# Redesigning a minibinder for a bacterial phosphotyrosine protein phosphatase

The target was a bacterial phosphotyrosine protein phosphatase I domain-containing protein.

Target sequence: MKKILVLCTGNSCRSIMAEAAINHYLKDQFIAYSAGVQPSVINPWAVRVLSELGIDTGAYYSKSVTEFLSREDLDLVITVCDHARESCPVFLKPVQQVHLGIEDPAPYSGLPEEEALPYFRKALEDVIDKVLGYLKTLD

Starting binder: SNESEERERRRVLLIRKAEFEEQIAELERQMALNRGASVYDIYKSQYRNYRRHLRETLAQLAQ

In silico complex, binder last:
Amino acid sequence: MKKILVLCTGNSCRSIMAEAAINHYLKDQFIAYSAGVQPSVINPWAVRVLSELGIDTGAYYSKSVTEFLSREDLDLVITVCDHARESCPVFLKPVQQVHLGIEDPAPYSGLPEEEALPYFRKALEDVIDKVLGYLKTLD
Amino acid sequence: SNESEERERRRVLLIRKAEFEEQIAELERQMALNRGASVYDIYKSQYRNYRRHLRETLAQLAQ
């Protein structure tokens, strides 16, 4: 199985969505992790929209990319925001990196629930289409 | 290789401990700010999960 690390800035939304979706839909082919340059709490609307698809987030948490720098078993690093791409640290063992940018729903977090959730659902759809879509093209 | 692996294991656990402590404090702030809102239940569930993660991390550091 190939081991995938997905990076974004906070590890609060897009990369958590990718980790959770990969481990839910592609568990026979991939093991996914996620991390951030500046980890923060998982966004509650990311939790909500994952739960709408039956994906539990109790085992996931935001974590620092520094936990992964000495890993020698990562097969691929995916960056999902421009800041993570630009700030990606150097791994001890060189690893292939791919950028699959996903629009940030975080600016909409302050809206009323019914107005915010569509942006978070869109972000999750984009993750599934783009990130999981890319992974399905790999052997 | 055992000493190097144990040093790396401990390094990762110490990073996790510090981050869980900060994230628990942030969840406490969000729960206070969102008392009465529907999102409160999500923050409360996360708070319970992160406290469990911290306890597990502390137990592993004690080994």

Every structure and every effect on binding described here was computed, not measured.

## 1. V39W + H53Q

On the binder's second helix, V39 rested against the target's P44 and W45, while H53 touched target Y61 and hydrogen-bonded to the G58 backbone. The swaps were expected to weaken the complex greatly, so the starting design remained the parent. W39 kept both neighbors, but Q53 only grazed Y61, and binder R52 also let go of G58. Losing the histidine ring may have loosened that patch.

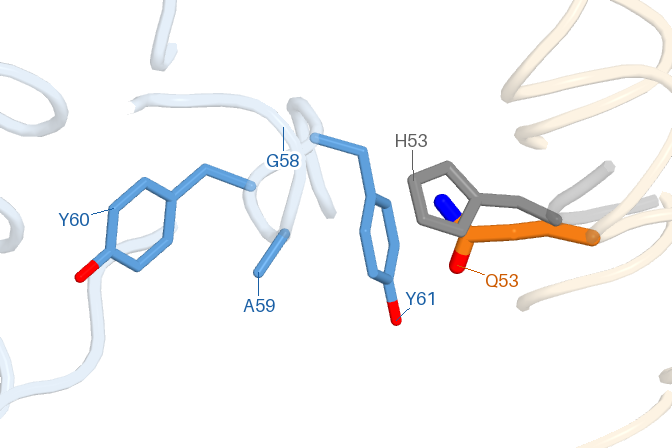
H53Q beside target G58, A59, Y60 and Y61, with the old side chain gray, the new one orange and the target blue. These views use one predicted model apiece and draw its polar contacts as dashes; some don't hold up in repeat predictions, and the text doesn't count them.

## 2. R16E + Y43F + N49H

First-helix R16 formed a salt bridge with target E67 and a hydrogen bond with Y61. On the second helix, Y43 leaned on target P44 and N49 brushed G58. The model suggested lower affinity. F43 kept P44 and H49 reached Y61, but E16 found no stable partner and the binder shifted. Placing an acid near acidic E67 probably hurt.

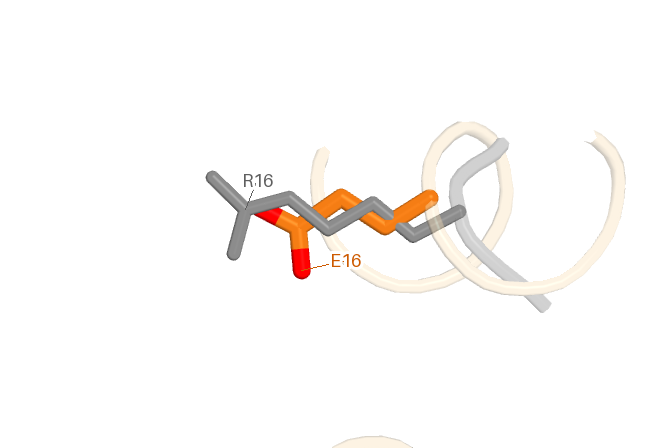
R16E, with the old binder overlaid on the new pose and no target residue near enough to draw.

## 3. R11F + E26I + L27I

Along the first helix, R11 hydrogen-bonded to the target's T66 backbone, and E26 and L27 lay against V41. With these swaps, the binder was predicted to bind worse. Both isoleucines still met V41, but F11, whose ring cannot donate a hydrogen bond, made no lasting contact.

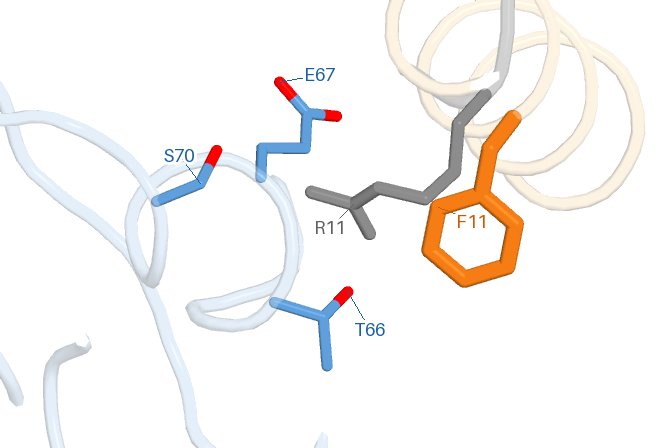
R11F near target T66, E67 and S70.

## 4. R16S + E19D

Binder R16 held target E67 and Y61, while E19, a turn along, skimmed P39 and S62 through S64. This pair was expected to destabilize the complex severely. D19 settled against P39, but S16 hardly reached E67, and bonds to target S70, T66 and E113 disappeared. Serine was probably too short to replace arginine, and it lacked the charge.

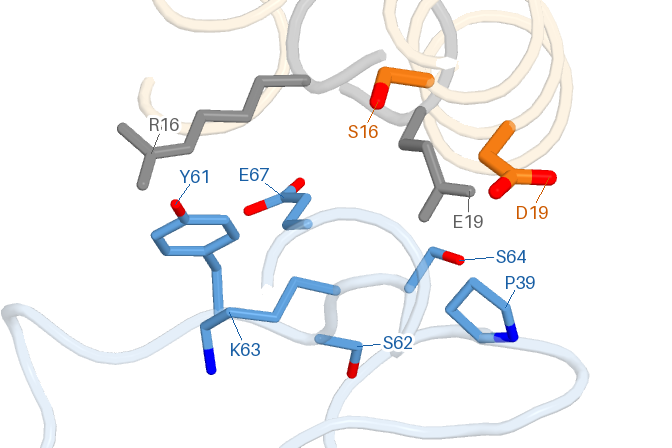
R16S + E19D with target P39, Y61, S62, K63, S64 and E67.

## 5. E8N + E26K

On the first helix, E8 hydrogen-bonded to target S70 and E26 touched V41. Modelled affinity fell sharply. The binder could not be placed reliably, leaving no contacts to explain why.

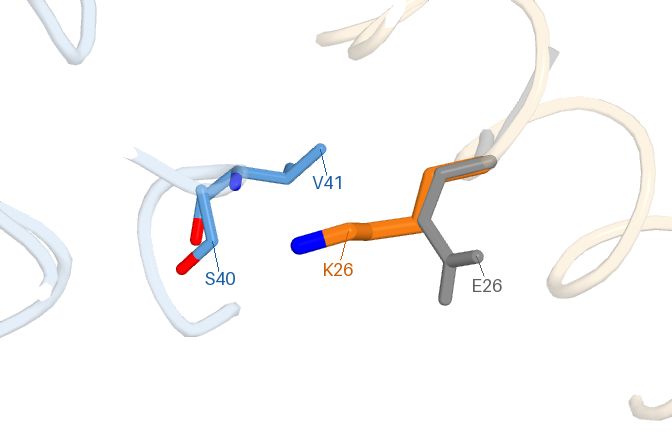
E26K near target S40 and V41, with the variant overlaid on the parent's pose.

## 6. R16Y + E19F

Aromatics replaced binder R16, the partner of target E67 and Y61, and the loosely engaged E19. The variant was predicted to bind much worse. Y16 lay against E67 and F19 covered target P39, S62 and K63, but binder E8, R11 and V12 lost their contacts. Extra packing apparently could not stand in for the salt bridge.

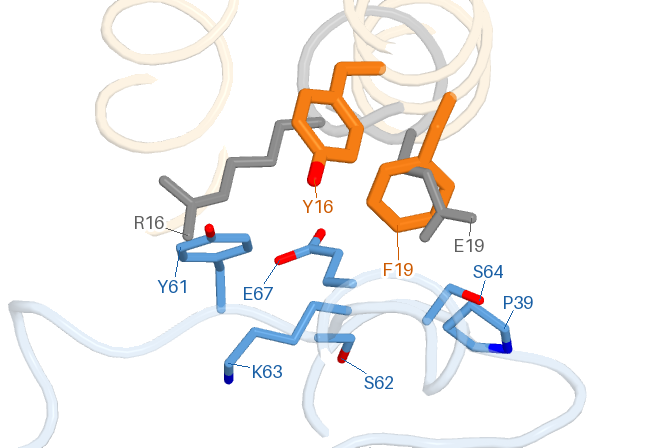
R16Y + E19F with target P39, Y61, S62, K63, S64 and E67.

## 7. E8Q + Y43E

Binder E8 bonded to target S70, and Y43 sat against P44. A weaker complex was expected. Both new residues only brushed those partners, and binder R11 lost its bond to T66. A charged glutamate likely covered the nonpolar proline less well than a ring had.

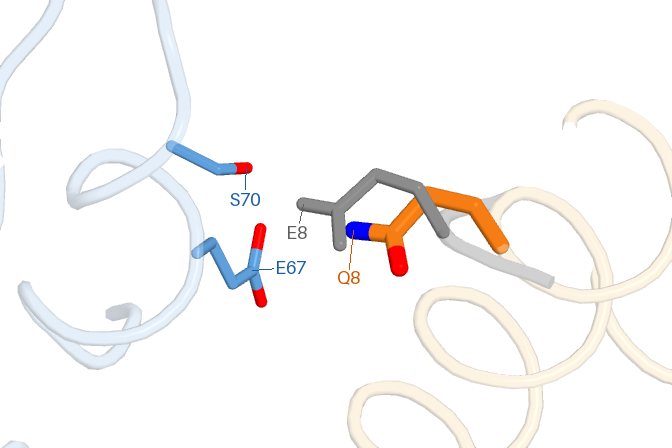
E8Q near target E67 and S70.

## 8. F20L + H53P

F20 and H53 met target Y61 from different binder helices, and H53 also bonded to G58. The model put affinity below the parent's. The binder moved, L20 lost Y61, and P53 kept Y61 without the hydrogen bond. Leucine's shorter reach and proline's tendency to disrupt helices were both plausible causes.

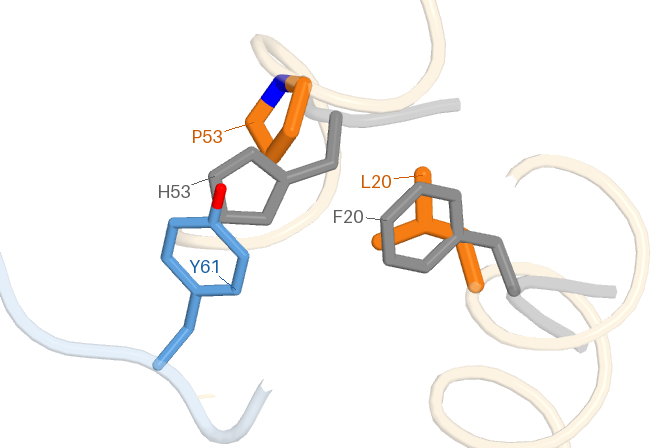
F20L + H53P around target Y61, with the old binder overlaid on the new pose.

## 9. R16I + L27S + N49G

Binder R16 engaged target E67 and Y61, L27 touched V41, and N49 grazed G58. Predicted binding was far worse, and no dependable pose emerged. Removing arginine's charge and a nonpolar leucine while putting glycine in a helix offered several possible causes.

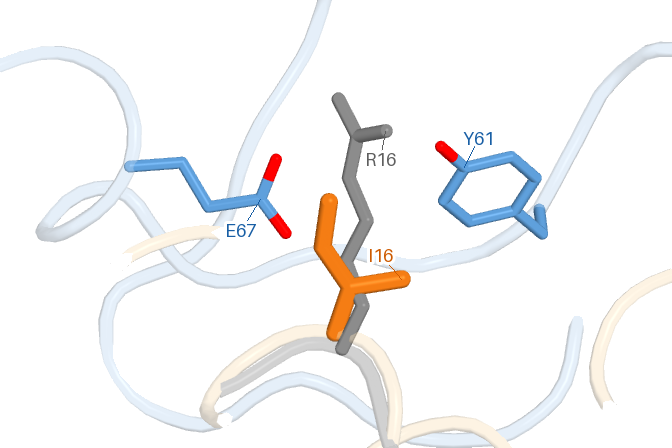
R16I near target Y61 and E67, with the variant overlaid on the parent's pose.

## 10. E8I + R11K + F20W

First-helix E8, R11 and F20 contacted target S70, T66 and Y61, respectively. These swaps were expected to weaken the complex considerably. W20 stayed on Y61, but I8 and K11 lost touch with the target, and binder R16 lost its bond to Y61. Keeping a positive charge at position 11 did not preserve its contact here.

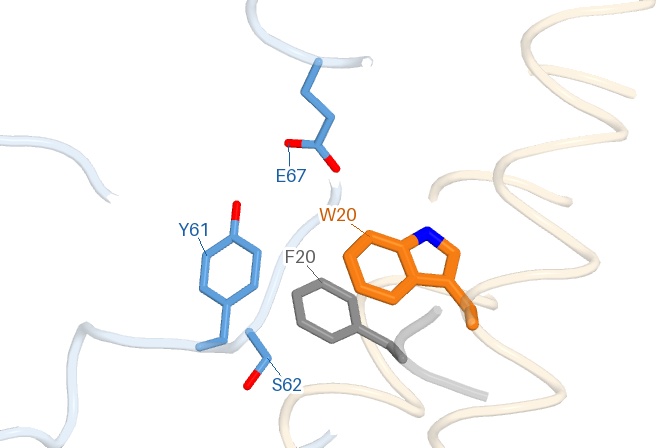
F20W with target Y61, S62 and E67.

## 11. E8S + E26A + I42R

Binder E8 bonded to target S70, E26 touched V41, and second-helix I42 nestled among P44, W45 and V47. The model suggested much lower affinity and gave no trustworthy placement. Arginine may have suited that nonpolar patch poorly, especially with target R48 nearby.

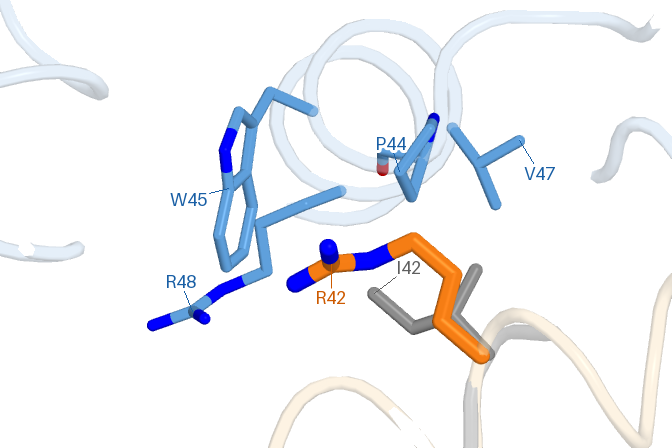
I42R near target P44, W45, V47 and R48, with the variant overlaid on the parent's pose.

## 12. E8H + Q23M + S38K

On the first helix, E8 bonded to target S70, while Q23 touched V41 and bonded to the S62 backbone. Second-helix S38 bonded to target E113. The variant was predicted to bind far less well. M23 spread over P39, S40 and V41, but H8 detached. K38 formed a salt bridge with E113, possibly offset by repulsion from target R48.

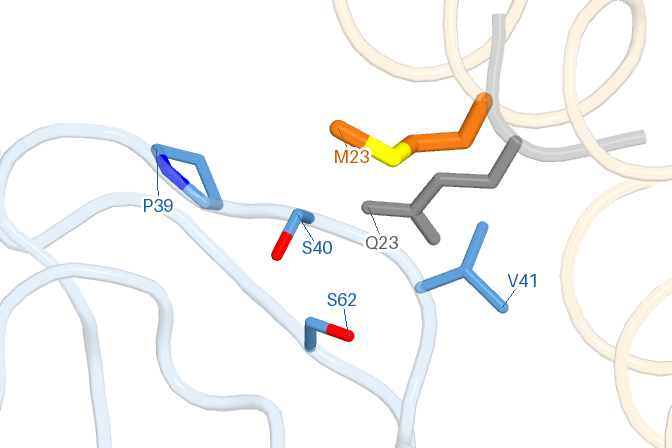
Q23M with target P39, S40, V41 and S62.

## 13. Q23G + Q46I

Binder Q23 contacted target V41 and S62, and second-helix Q46 hydrogen-bonded to the backbone of the target's I42. The swaps were expected to strengthen the complex, and this variant became the parent. G23 scarcely met V41, but binder Y50 now lay against it, and I46 covered target P44 and V47. Isoleucine plausibly extended the nonpolar contact while glycine made room, though neither was tested alone.

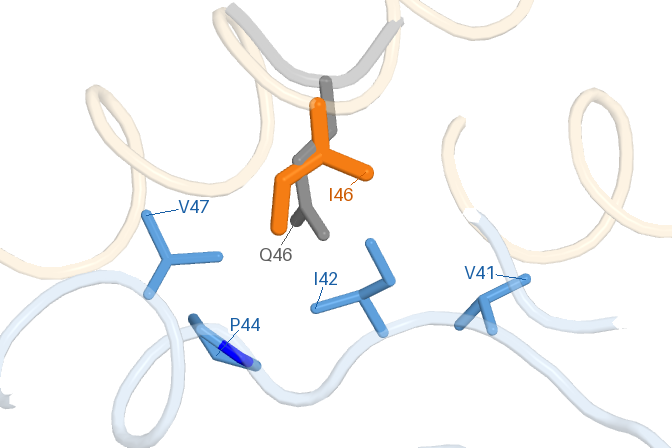
Q46I with target V41, I42, P44 and V47.

## 14. R16H + E19W + Y50F

In the new parent, R16 paired with target E67, while E19 touched K63 and bonded to S64, close to like-charged E67. Second-helix Y50 contacted target V41, Y61 and S62. Modelled affinity dropped steeply. W19 made broad contact and F50 kept V41 and Y61, but H16 offered E67 only a hydrogen bond. Binder E8, R11 and V12 came loose, perhaps for want of the salt bridge.

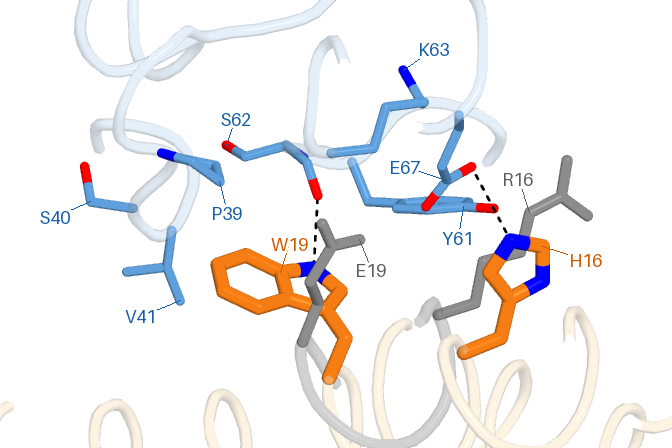
R16H + E19W with target P39, S40, V41, Y61, S62, K63 and E67.

## 15. V39W + I42L + R52K

Binder V39 and I42 shared target P44 and W45, I42 also reached V47, and R52 bonded to the G58 backbone. Much worse binding was predicted. W39 lost P44, L42 lost V47, and K52 held nothing steadily. The nonpolar patch seemed sensitive to shape as well as chemistry.

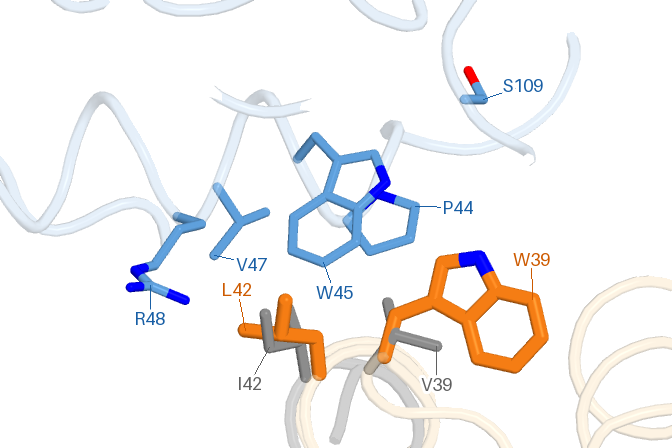
V39W + I42L with target P44, W45, V47, R48 and S109.

## 16. R11N + E19W

Binder R11 bonded to the target's T66 backbone, and E19 lay along K63 and S64. The complex was expected to be much weaker. N11 lost contact, W19 met only P39, and binder E8, V12 and R16 also shed contacts. Asparagine was probably too short, and tryptophan may have displaced the helix.

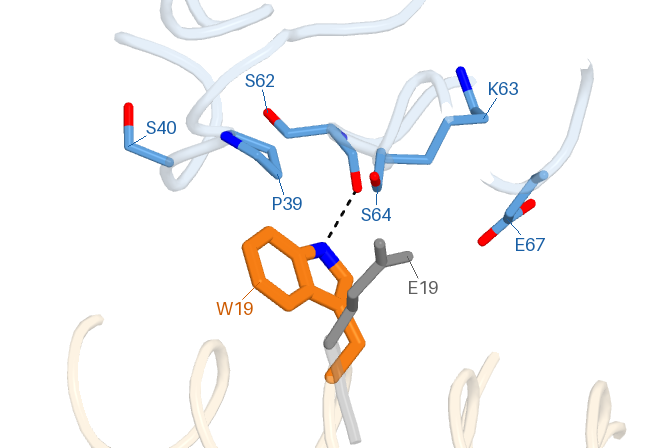
E19W with target P39, S40, S62, K63, S64 and E67.

## 17. E19T + S45E + Y50N

Binder E19 contacted target K63 and S64 near E67, second-helix S45 had no regular partner, and Y50 met V41, Y61 and S62. The model suggested higher affinity, so all three swaps were kept. T19 rested on P39, and binder R16 gained packing against Y61. Relieving repulsion from E67 may have helped. However, N50 lost contact and E45 sat near like-charged target D56, so the contacts only partly explained the gain.

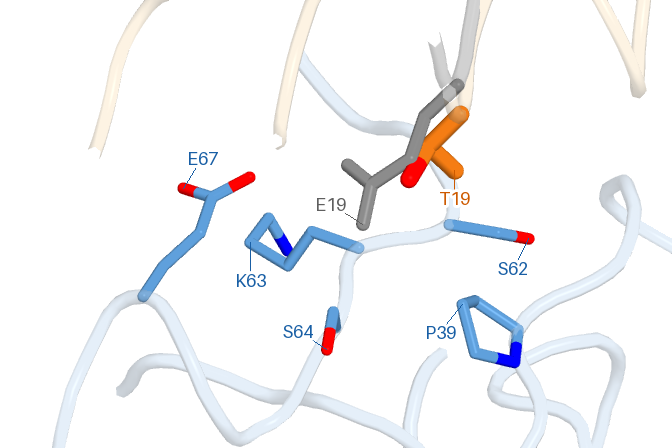
E19T with target P39, S62, K63, S64 and E67.

## What the predictions favor

The best design was variant 17, carrying E19T + Q23G + S45E + Q46I + Y50N. It had a confidently modelled interface and was predicted to bind far better than the start.

Final binder: SNESEERERRRVLLIRKATFEEGIAELERQMALNRGASVYDIYKEIYRNNRRHLRETLAQLAQ

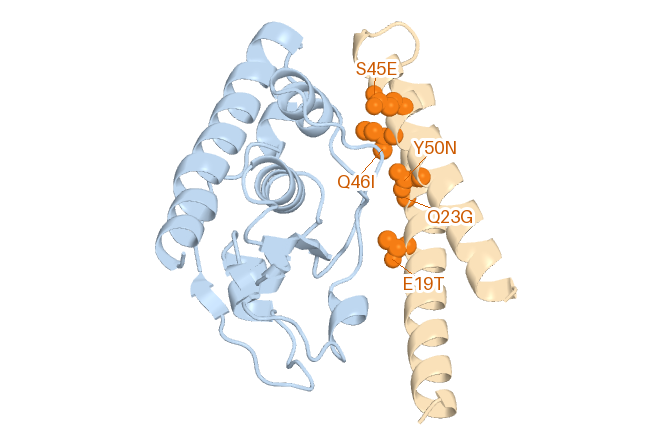
The final complex, with the target pale blue, the binder pale orange and the changed side chains as orange spheres.

Every variant combined swaps, so preferences at single positions remain inferences. On the binder's first helix, the predictions favored a long, positive R16 against target E67, an aromatic F20 against Y61, and nonpolar L27 on V41. E8 and R11 supplied hydrogen bonds to target S70 and T66. Small, uncharged residues were accommodated at 19 and 23.

On the second helix, they favored branched, nonpolar V39, I42 and I46 over the target's P44, W45 and V47, with a ring at 43. Polar S38 bonded to target E113, while R52 and H53 held the G58 backbone.

The changes to avoid, going by these predictions, were replacing binder E8, R11, R16 or H53, putting large aromatics at 19 or 39, and bringing charge onto the target's nonpolar patch around P44.